# A nanobody against a DUF3168 domain-containing protein

Our target is a DUF3168 domain-containing protein from *Kordiimonas sediminis*.

Target sequence: MTRFAAGPLQAGVRDVLQASLPVMESIASLYDTVPETAVSPYLYFGASEEVAEDTKTLTGRSITFDLGIVAGSGGQCTVKSLFSLIDTALKDGGLAVSGWSLVSLSLVSARVDANQKTLQGTIAQRTTEGVLRYKALLFQQQS

Starting nanobody, numbered straight along the chain: DVQLQASGGGSVQAGGSLRLSCVASQNVSSFLSIGWYRQVPGSQRERVALIYKDAIIYAGSVEGRFTISRDNAKNSIYLQMNNLKPEDSAVYYCRALRRRDYWGQGTQVTVSS

Structure prediction before any mutation:
């Protein structure tokens, strides 16, 4: 039976980011599923893909995953500052993945989009959104 | 307290070869993982090759062309780079993982077409 690392990885990422939320004073929530009542700014788990990297003796997984940031009217400066805080937390915050050795974590990309909704010639909503994409290489620990 | 010394970089024409060396101040078998990353200015460091236990993991772009090896007696790892391409031009860093990452100073590889 093949074991998957995505659940344990997401749990580890959640733990590290939640421990870092106090220094992210503009962020109150990290969502798995963003509720309709969500108030920016917030973080969320985005897309992920898990592929096998098995060796003859080891179960290995490569996971590409996204972390999303929604900063309302706070603008691109807020999102870019959060990129640095998130990256520091993931790399220096003791990220542990239960049952797996995390042997590599690399930033793939950081993307910022600014969006405005207009209603009857008036800006009804401004959002700045960011997506960080990471790639992790994990090997299952042998008990 | 872990020190890594990378060397062996240089300039070559496309299709050429280089061999990078990294000497560690501690036994290279004591790390959870050890290997090579590279970085082009303005981009993130990317994984090139890693050793984890008996496994050797290569980035897809270098598989078949690069070979990582370890010499425990010399506390060293090596990266043999064959059939080099201009897109392989980067600063190459050796990296060791124990409780945290430790990085060498880097060695420049430049491949001209």
């Amino acid at each position: 039976m093949t074991r998957f690392a995505a659940g344990p990885l997401q749990a580890g990422v959640r733990d590290v980011l939640q421990a870092s939320l106090p220094v992210m004073e503009s962020i109150a929530s990290l969502y798995d599923t963003v509720p309709e009542t969500a108030v920016s700014p917030y973080l969320y788990f985005g897309a992920s893909e898990e592929v096998a990297e098995d060796t003859k003796t080891l179960t290995g997984r490569s996971i590409t995953f996204d972390l999303g940031i929604v900063a309302g009217s706070g603008g691109q400066c807020t999102v870019k500052s959060l990129f640095s805080l998130i990256d520091t937390a993931l790399k220096d915050g003791g990220l542990a993945v239960s049952g797996w050795s995390l042997v590599s974590l690399s930033l793939v990309s950081a993307r910022v989009d600014a969006n405005q909704k207009t209603l009857q010639g008036t800006i009804a909503q401004r959002t700045t959104e960011g997506v960080l994409r990471y790639k992790a290489l994990l090997f299952q620990q042998q008990s | 307290d872990v020190q890594l010394q990378a060397s062996g970089g240089g300039s070559v024409q496309a299709g050429g070869s280089l061999r990078l060396s990294c000497v560690a101040s501690q036994n290279v078998s004591s790390f959870l993982s050890i290997g090579w990353y590279r970085q082009v200015p303005g981009s993130q460091r990317e994984r090139v090759a890693l050793i984890y236990k008996d496994a050797i993991i290569y980035a897809g772009s270098v598989e078949g062309r690069f070979t990582i090896s370890r010499d425990n007696a010399k506390n060293s790892i090596y990266l043999q780079m064959n059939n080099l391409k201009p897109e392989d031009s980067a600063v190459y860093y050796c990296r060791a993982l124990r409780r945290r990452d430790y990085w060498g100073q880097g060695t420049q590889v430049t491949v001209s077409s």

Everything that follows, structures and effects alike, is computed rather than measured: each effect rests on how a structure prediction model rates the interface.

## CDR2 and CDR3 around Val103

We begin in CDR2 of the binder, with the swap leucine 50 to isoleucine. This design ranks worse than the starting design, which therefore remains the best design so far. Leu50 rests against Val103 and Leu137 of the target, two nonpolar side chains. With isoleucine, the model no longer settles on a reliable arrangement, so there are no new contacts to read. Isoleucine is just as greasy and about as large, so the likelier issue is its different branching, which may fit this spot less well.

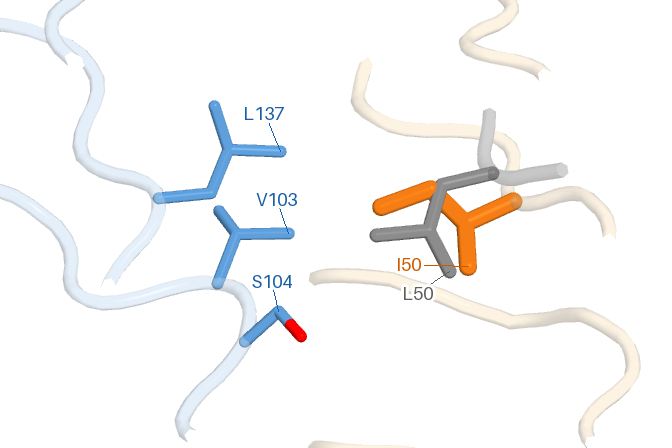
Leucine 50 to isoleucine, old side chain gray and new one orange, with the target's Val103, Ser104 and Leu137 in blue. Dashes in these pictures mark polar contacts in a single prediction; the discussion ignores those that don't recur across predictions.

Next comes CDR3, and arginine 95 to methionine. The modelled interface deteriorates, and the starting design is kept. In it, the side chain of Arg95 hydrogen-bonds to the backbone of the target's Val103. Methionine cannot make that bond, and its placement is uncertain in the model. One inference is that a nonpolar side chain suits this position poorly.

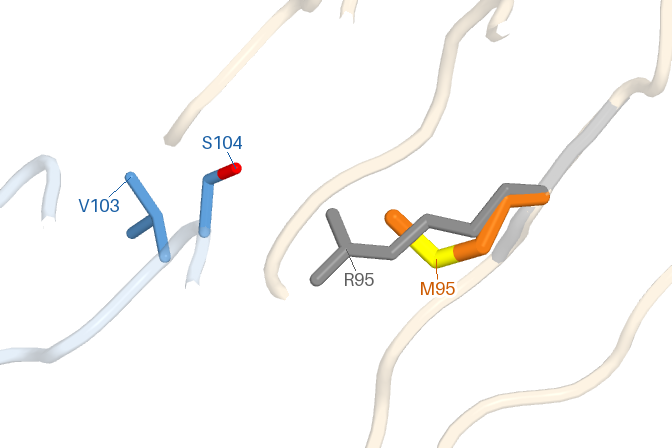
Arginine 95 to methionine, the variant laid onto the earlier design's pose, with the target's Val103 and Ser104.

Back in CDR2, the swap is isoleucine 57 to tryptophan. It is predicted to impair binding, so the best design so far is unchanged. Ile57 packs against Phe139 of the target, one nonpolar side chain on another. Tryptophan is nonpolar too, but much larger, and the model gives it no dependable position. Its bulk is a plausible reason for the setback.

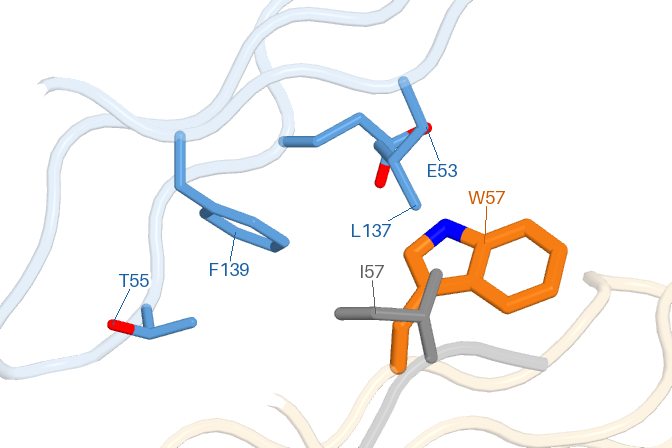
Isoleucine 57 to tryptophan, with the target's Glu53, Thr55, Leu137 and Phe139.

In CDR3 again, we take leucine 97 to glycine. This one is expected to be a weaker binder than the starting design, which we keep. Leu97 covers Val103 of the target. Glycine has no side chain to offer in its place, and the predicted pose is not reliable enough to show a substitute contact. The lost side chain probably accounts for at least part of the drop.

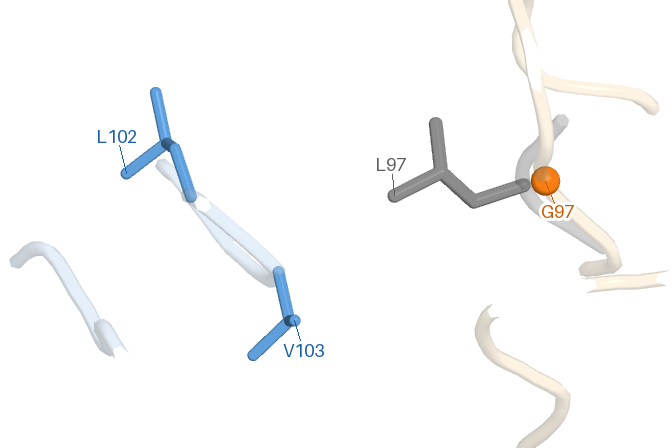
Leucine 97 to glycine, the variant laid onto the earlier design's pose, with the target's Leu102 and Val103.

## Further along CDR3

Two residues on, the swap is arginine 99 to asparagine. The design ranks better, and it becomes the best design so far, so Asn99 is carried forward. Neither the arginine nor the asparagine holds a steady contact with the target, so the contacts do not explain the gain. Arg99 does sit in a run of three arginines, and removing one positive charge may ease repulsion within the loop, though that is only a guess.

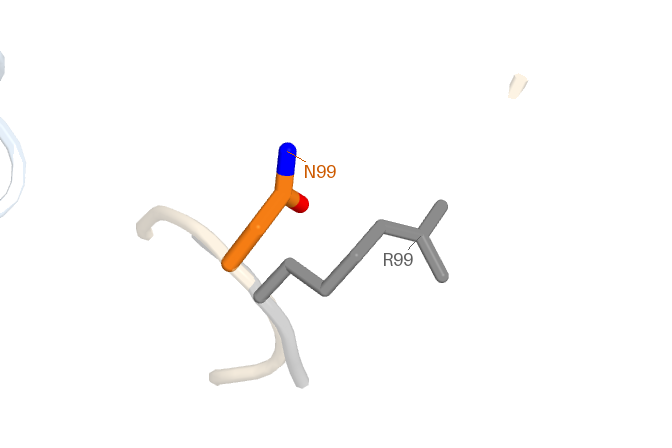
Arginine 99 to asparagine, with no target residue close enough to be drawn.

Now two neighbours change together: arginine 100 to glycine and aspartate 101 to lysine. The modelled interface deteriorates badly, and the design with Asn99 stays in front. Neither original residue makes a steady contact with the target at this stage, and neither replacement is placed with confidence. The pair removes one positive charge and turns a negative one positive, so altered charge in the loop may matter. This design alone cannot tell us which swap does the harm.

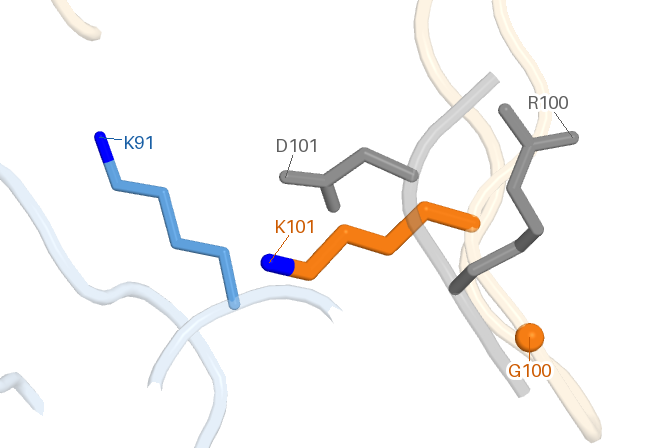
Arginine 100 to glycine and aspartate 101 to lysine, with the target's Lys91.

## CDR2 beside Phe139, and CDR1

We return to position 57 with isoleucine 57 to glutamine. Again the design ranks worse, and isoleucine is retained. The contact moves: Ile57 packs on the target's Phe139, whereas Gln57 packs on Leu137 instead. Glutamine is polar, and laying it against nonpolar leucine is likely a poorer match than the isoleucine it replaces.

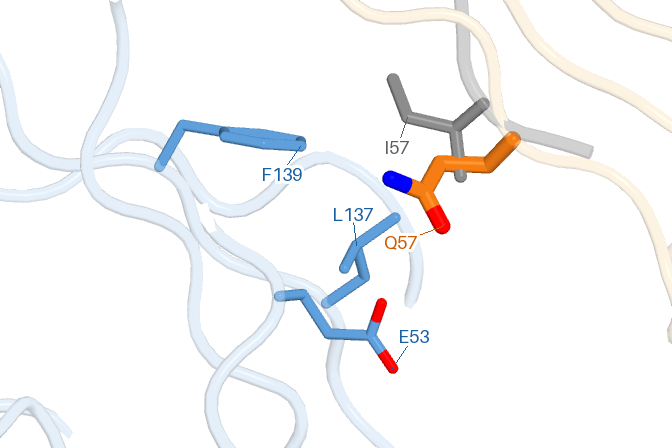
Isoleucine 57 to glutamine, with the target's Glu53, Leu137 and Phe139.

The next design combines serine 33 to asparagine in CDR1 with isoleucine 57 to proline in CDR2. It is predicted to impair binding severely, so neither swap is kept. Before the change, Ser33 only grazes Val103 of the target, while Ile57 packs on Phe139. Afterwards, the model is unsure where either new residue belongs. Proline's rigid ring may disturb the CDR2 loop, but with both loops altered at once the blame cannot be divided.

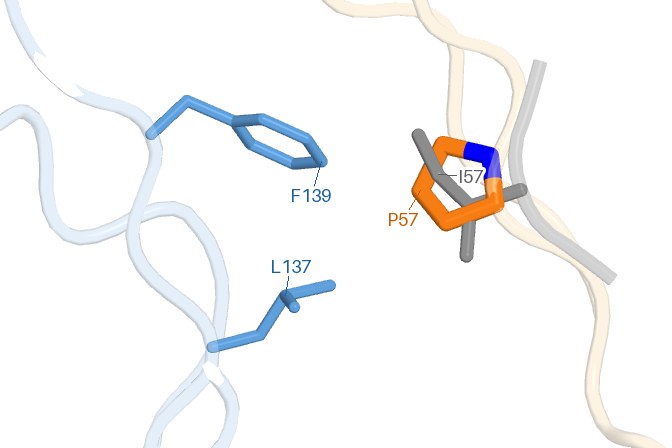
Isoleucine 57 to proline, from the design that also changes serine 33, with the target's Leu137 and Phe139.

## CDR3 over Leu102 and Val103

At position 97, the swap is now leucine 97 to proline. This design ranks far worse than the best design so far, and leucine remains. Leu97 still packs on the target's Val103 at this point, and proline yields no trustworthy replacement for that contact. Proline is shorter than leucine and stiffens the backbone; either property could hurt here.

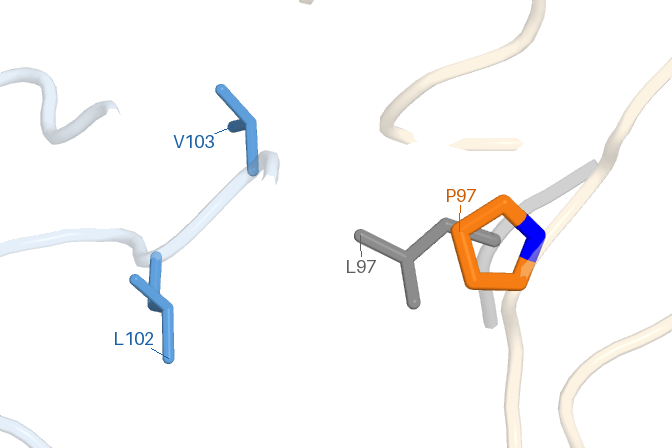
Leucine 97 to proline, the variant laid onto the earlier design's pose, with the target's Leu102 and Val103.

Another paired design follows: isoleucine 56 to threonine in CDR2 and leucine 97 to arginine in CDR3. The modelled interface improves, and both swaps enter the best design so far. Position 56 has no steady target contact before or after. At 97, leucine packs on Val103 alone, while arginine packs on both Leu102 and Val103 and its side chain hydrogen-bonds to the backbone of Leu102. Elsewhere, Ser33 gains a hydrogen bond to the backbone of Val103, and Arg100 forms a salt bridge with the target's Asp92. Arginine's length and polarity may help it make the added contacts, but the two swaps arrive together, so the gain belongs to the pair.

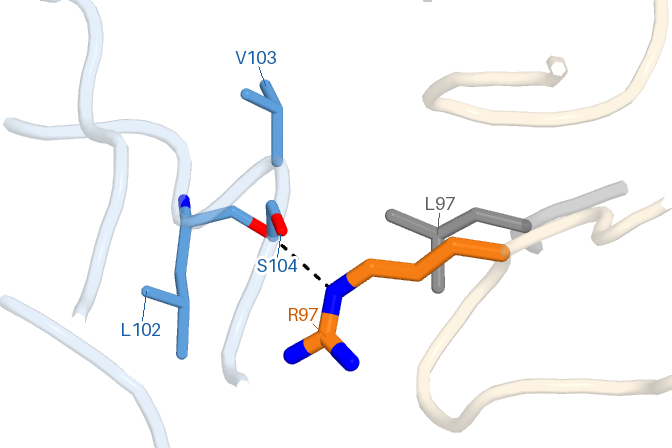
Leucine 97 to arginine, from the design that also changes isoleucine 56, with the target's Leu102, Val103 and Ser104.

## CDR1 facing the strand

In CDR1, we try isoleucine 34 to threonine. The design ranks about level with the best design so far, so isoleucine stays. Neither side chain steadily touches the target. That fits the flat result: trading a nonpolar residue for a polar one here seems to cost the interface little and bring it little.

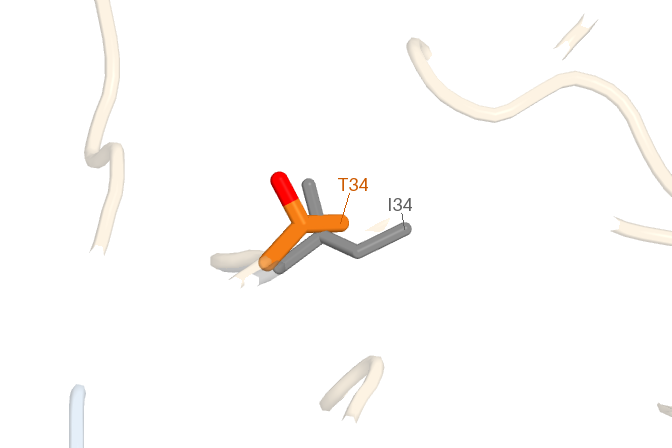
Isoleucine 34 to threonine, with no target residue close enough to be drawn.

Two positions earlier, the swap is leucine 32 to tyrosine. This is expected to be a much weaker binder, and leucine is kept. Leu32 lies lightly against Ser101, Leu102 and Val103 of the target. Tyrosine is larger and carries a polar hydroxyl group, and the model finds no secure place for it. Either feature may be unwelcome beside this partly nonpolar stretch.

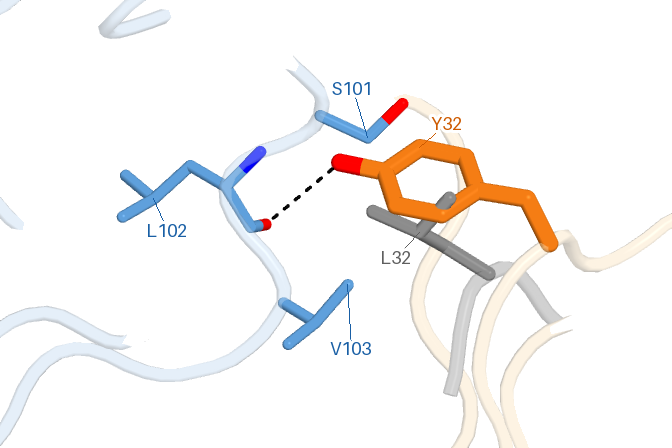
Leucine 32 to tyrosine, with the target's Ser101, Leu102 and Val103.

## Across the three loops

Aspartate 101 to lysine now comes by itself, in CDR3. The design ranks far worse, and Asp101 remains. So in the current design, this swap does heavy predicted damage without any change at position 100. Asp101 has only a slight contact with the target's Leu105, too little to explain such a fall. Reversing its negative charge is the more likely problem, although the lysine has no dependable pose.

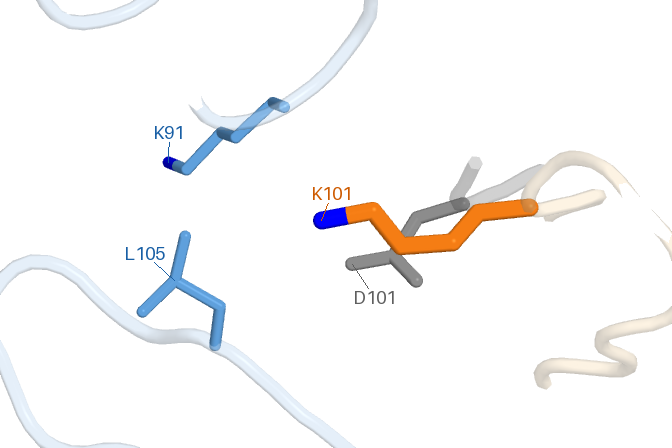
Aspartate 101 to lysine, with the target's Lys91 and Leu105.

CDR2 takes another turn, with isoleucine 57 to phenylalanine. The modelled interface deteriorates sharply, and isoleucine holds its place. Yet the contacts look richer: Phe57 packs on Thr55 as well as Phe139 of the target, and the binder's Arg47 gains a hydrogen bond to Ser104. These contacts do not explain the result. Phenylalanine's larger, flat ring may fit less comfortably than isoleucine, but the model does not show where the cost arises.

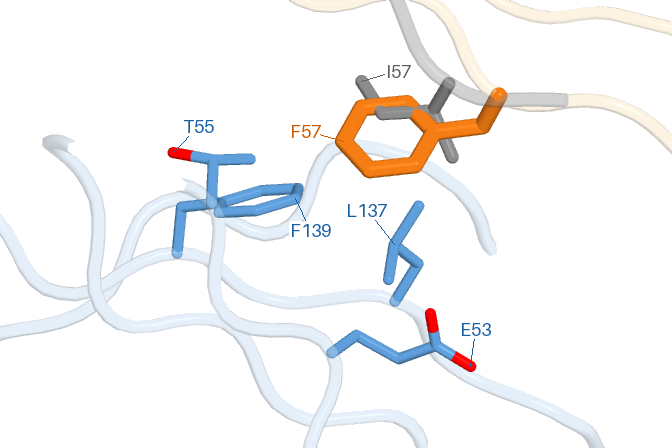
Isoleucine 57 to phenylalanine, with the target's Glu53, Thr55, Leu137 and Phe139.

At position 32 in CDR1, the swap is leucine 32 to glutamine. It is predicted to impair binding strongly, so leucine is retained once more. Glutamine keeps the same light touch on Ser101, Leu102 and Val103 of the target. What changes is the character of the side chain: a polar amide replaces a nonpolar group, which probably suits Leu102 and Val103 less well.

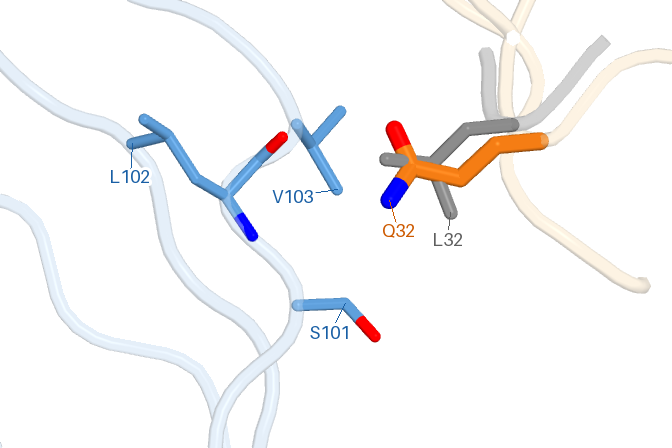
Leucine 32 to glutamine, with the target's Ser101, Leu102 and Val103.

In CDR3, the swap is arginine 95 to serine. This design ranks better and becomes the best design so far. The gain comes despite a loss: Arg95 hydrogen-bonds to the backbone of the target's Val103, whereas Ser95 has no steady target contact. Meanwhile Ile57 adds packing on Leu137, which may contribute, but the contacts do not fully account for the improvement.

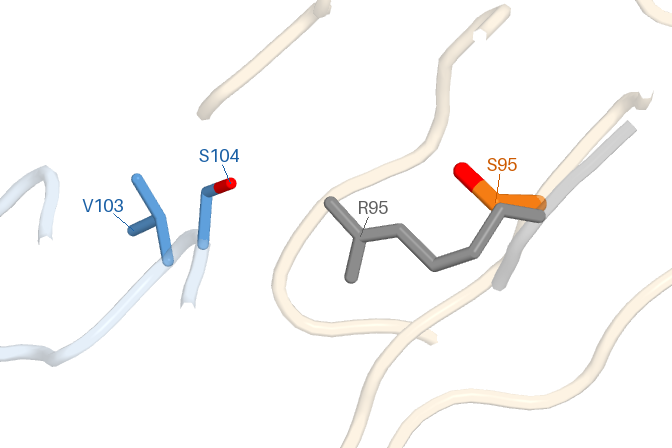
Arginine 95 to serine, with the target's Val103 and Ser104.

## The assembled interface

That last design is the overall best, and it ranks far better than the starting design. It carries Thr56, Ser95, Arg97 and Asn99, and the model is confident in its interface.

Final nanobody: DVQLQASGGGSVQAGGSLRLSCVASQNVSSFLSIGWYRQVPGSQRERVALIYKDATIYAGSVEGRFTISRDNAKNSIYLQMNNLKPEDSAVYYCSARRNRDYWGQGTQVTVSS

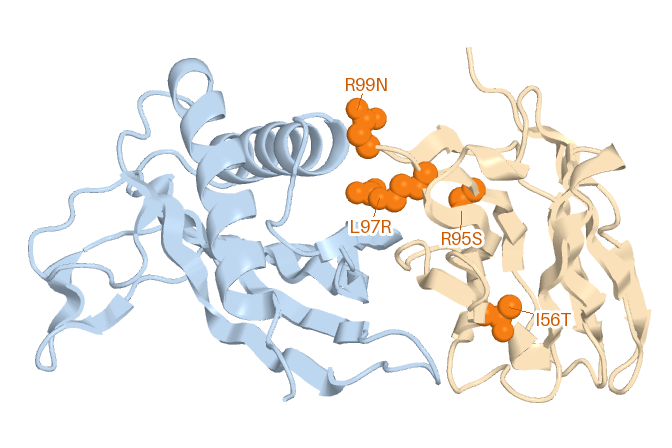
The whole final complex, target pale blue and binder pale orange, with the side chains that differ from the start as orange spheres.

## What this target wants from a binder

The predictions favor a nonpolar core with polar anchors around it. In CDR2, keep Leu50 against the target's Val103 and Ile57 against Leu137 and Phe139. Even isoleucine ranks worse at 50; at 57, tryptophan, glutamine and phenylalanine all do, so neither extra bulk nor polarity is favored. In CDR1, Leu32 should stay nonpolar and no larger, beside Ser101 and Val103.

The anchors matter too. Tyr37 and Tyr52 hydrogen-bond to Ser104 and Ser101, and Ser33 to the backbone of Val103. At 97, the predictions favor a long side chain over glycine or proline; arginine reaches Leu102 and Val103, though its gain came alongside Thr56. Arg100 is worth keeping for its salt bridge with Asp92, though no swap tests it alone.

Around these contacts, Asp101 should keep its negative charge, and lysine there is best avoided. Serine is favored at 95 and asparagine at 99, for reasons the contacts leave open. That is a useful caution: a hydrogen bond can be lost while the predicted interface improves, and contacts can be gained while it gets worse.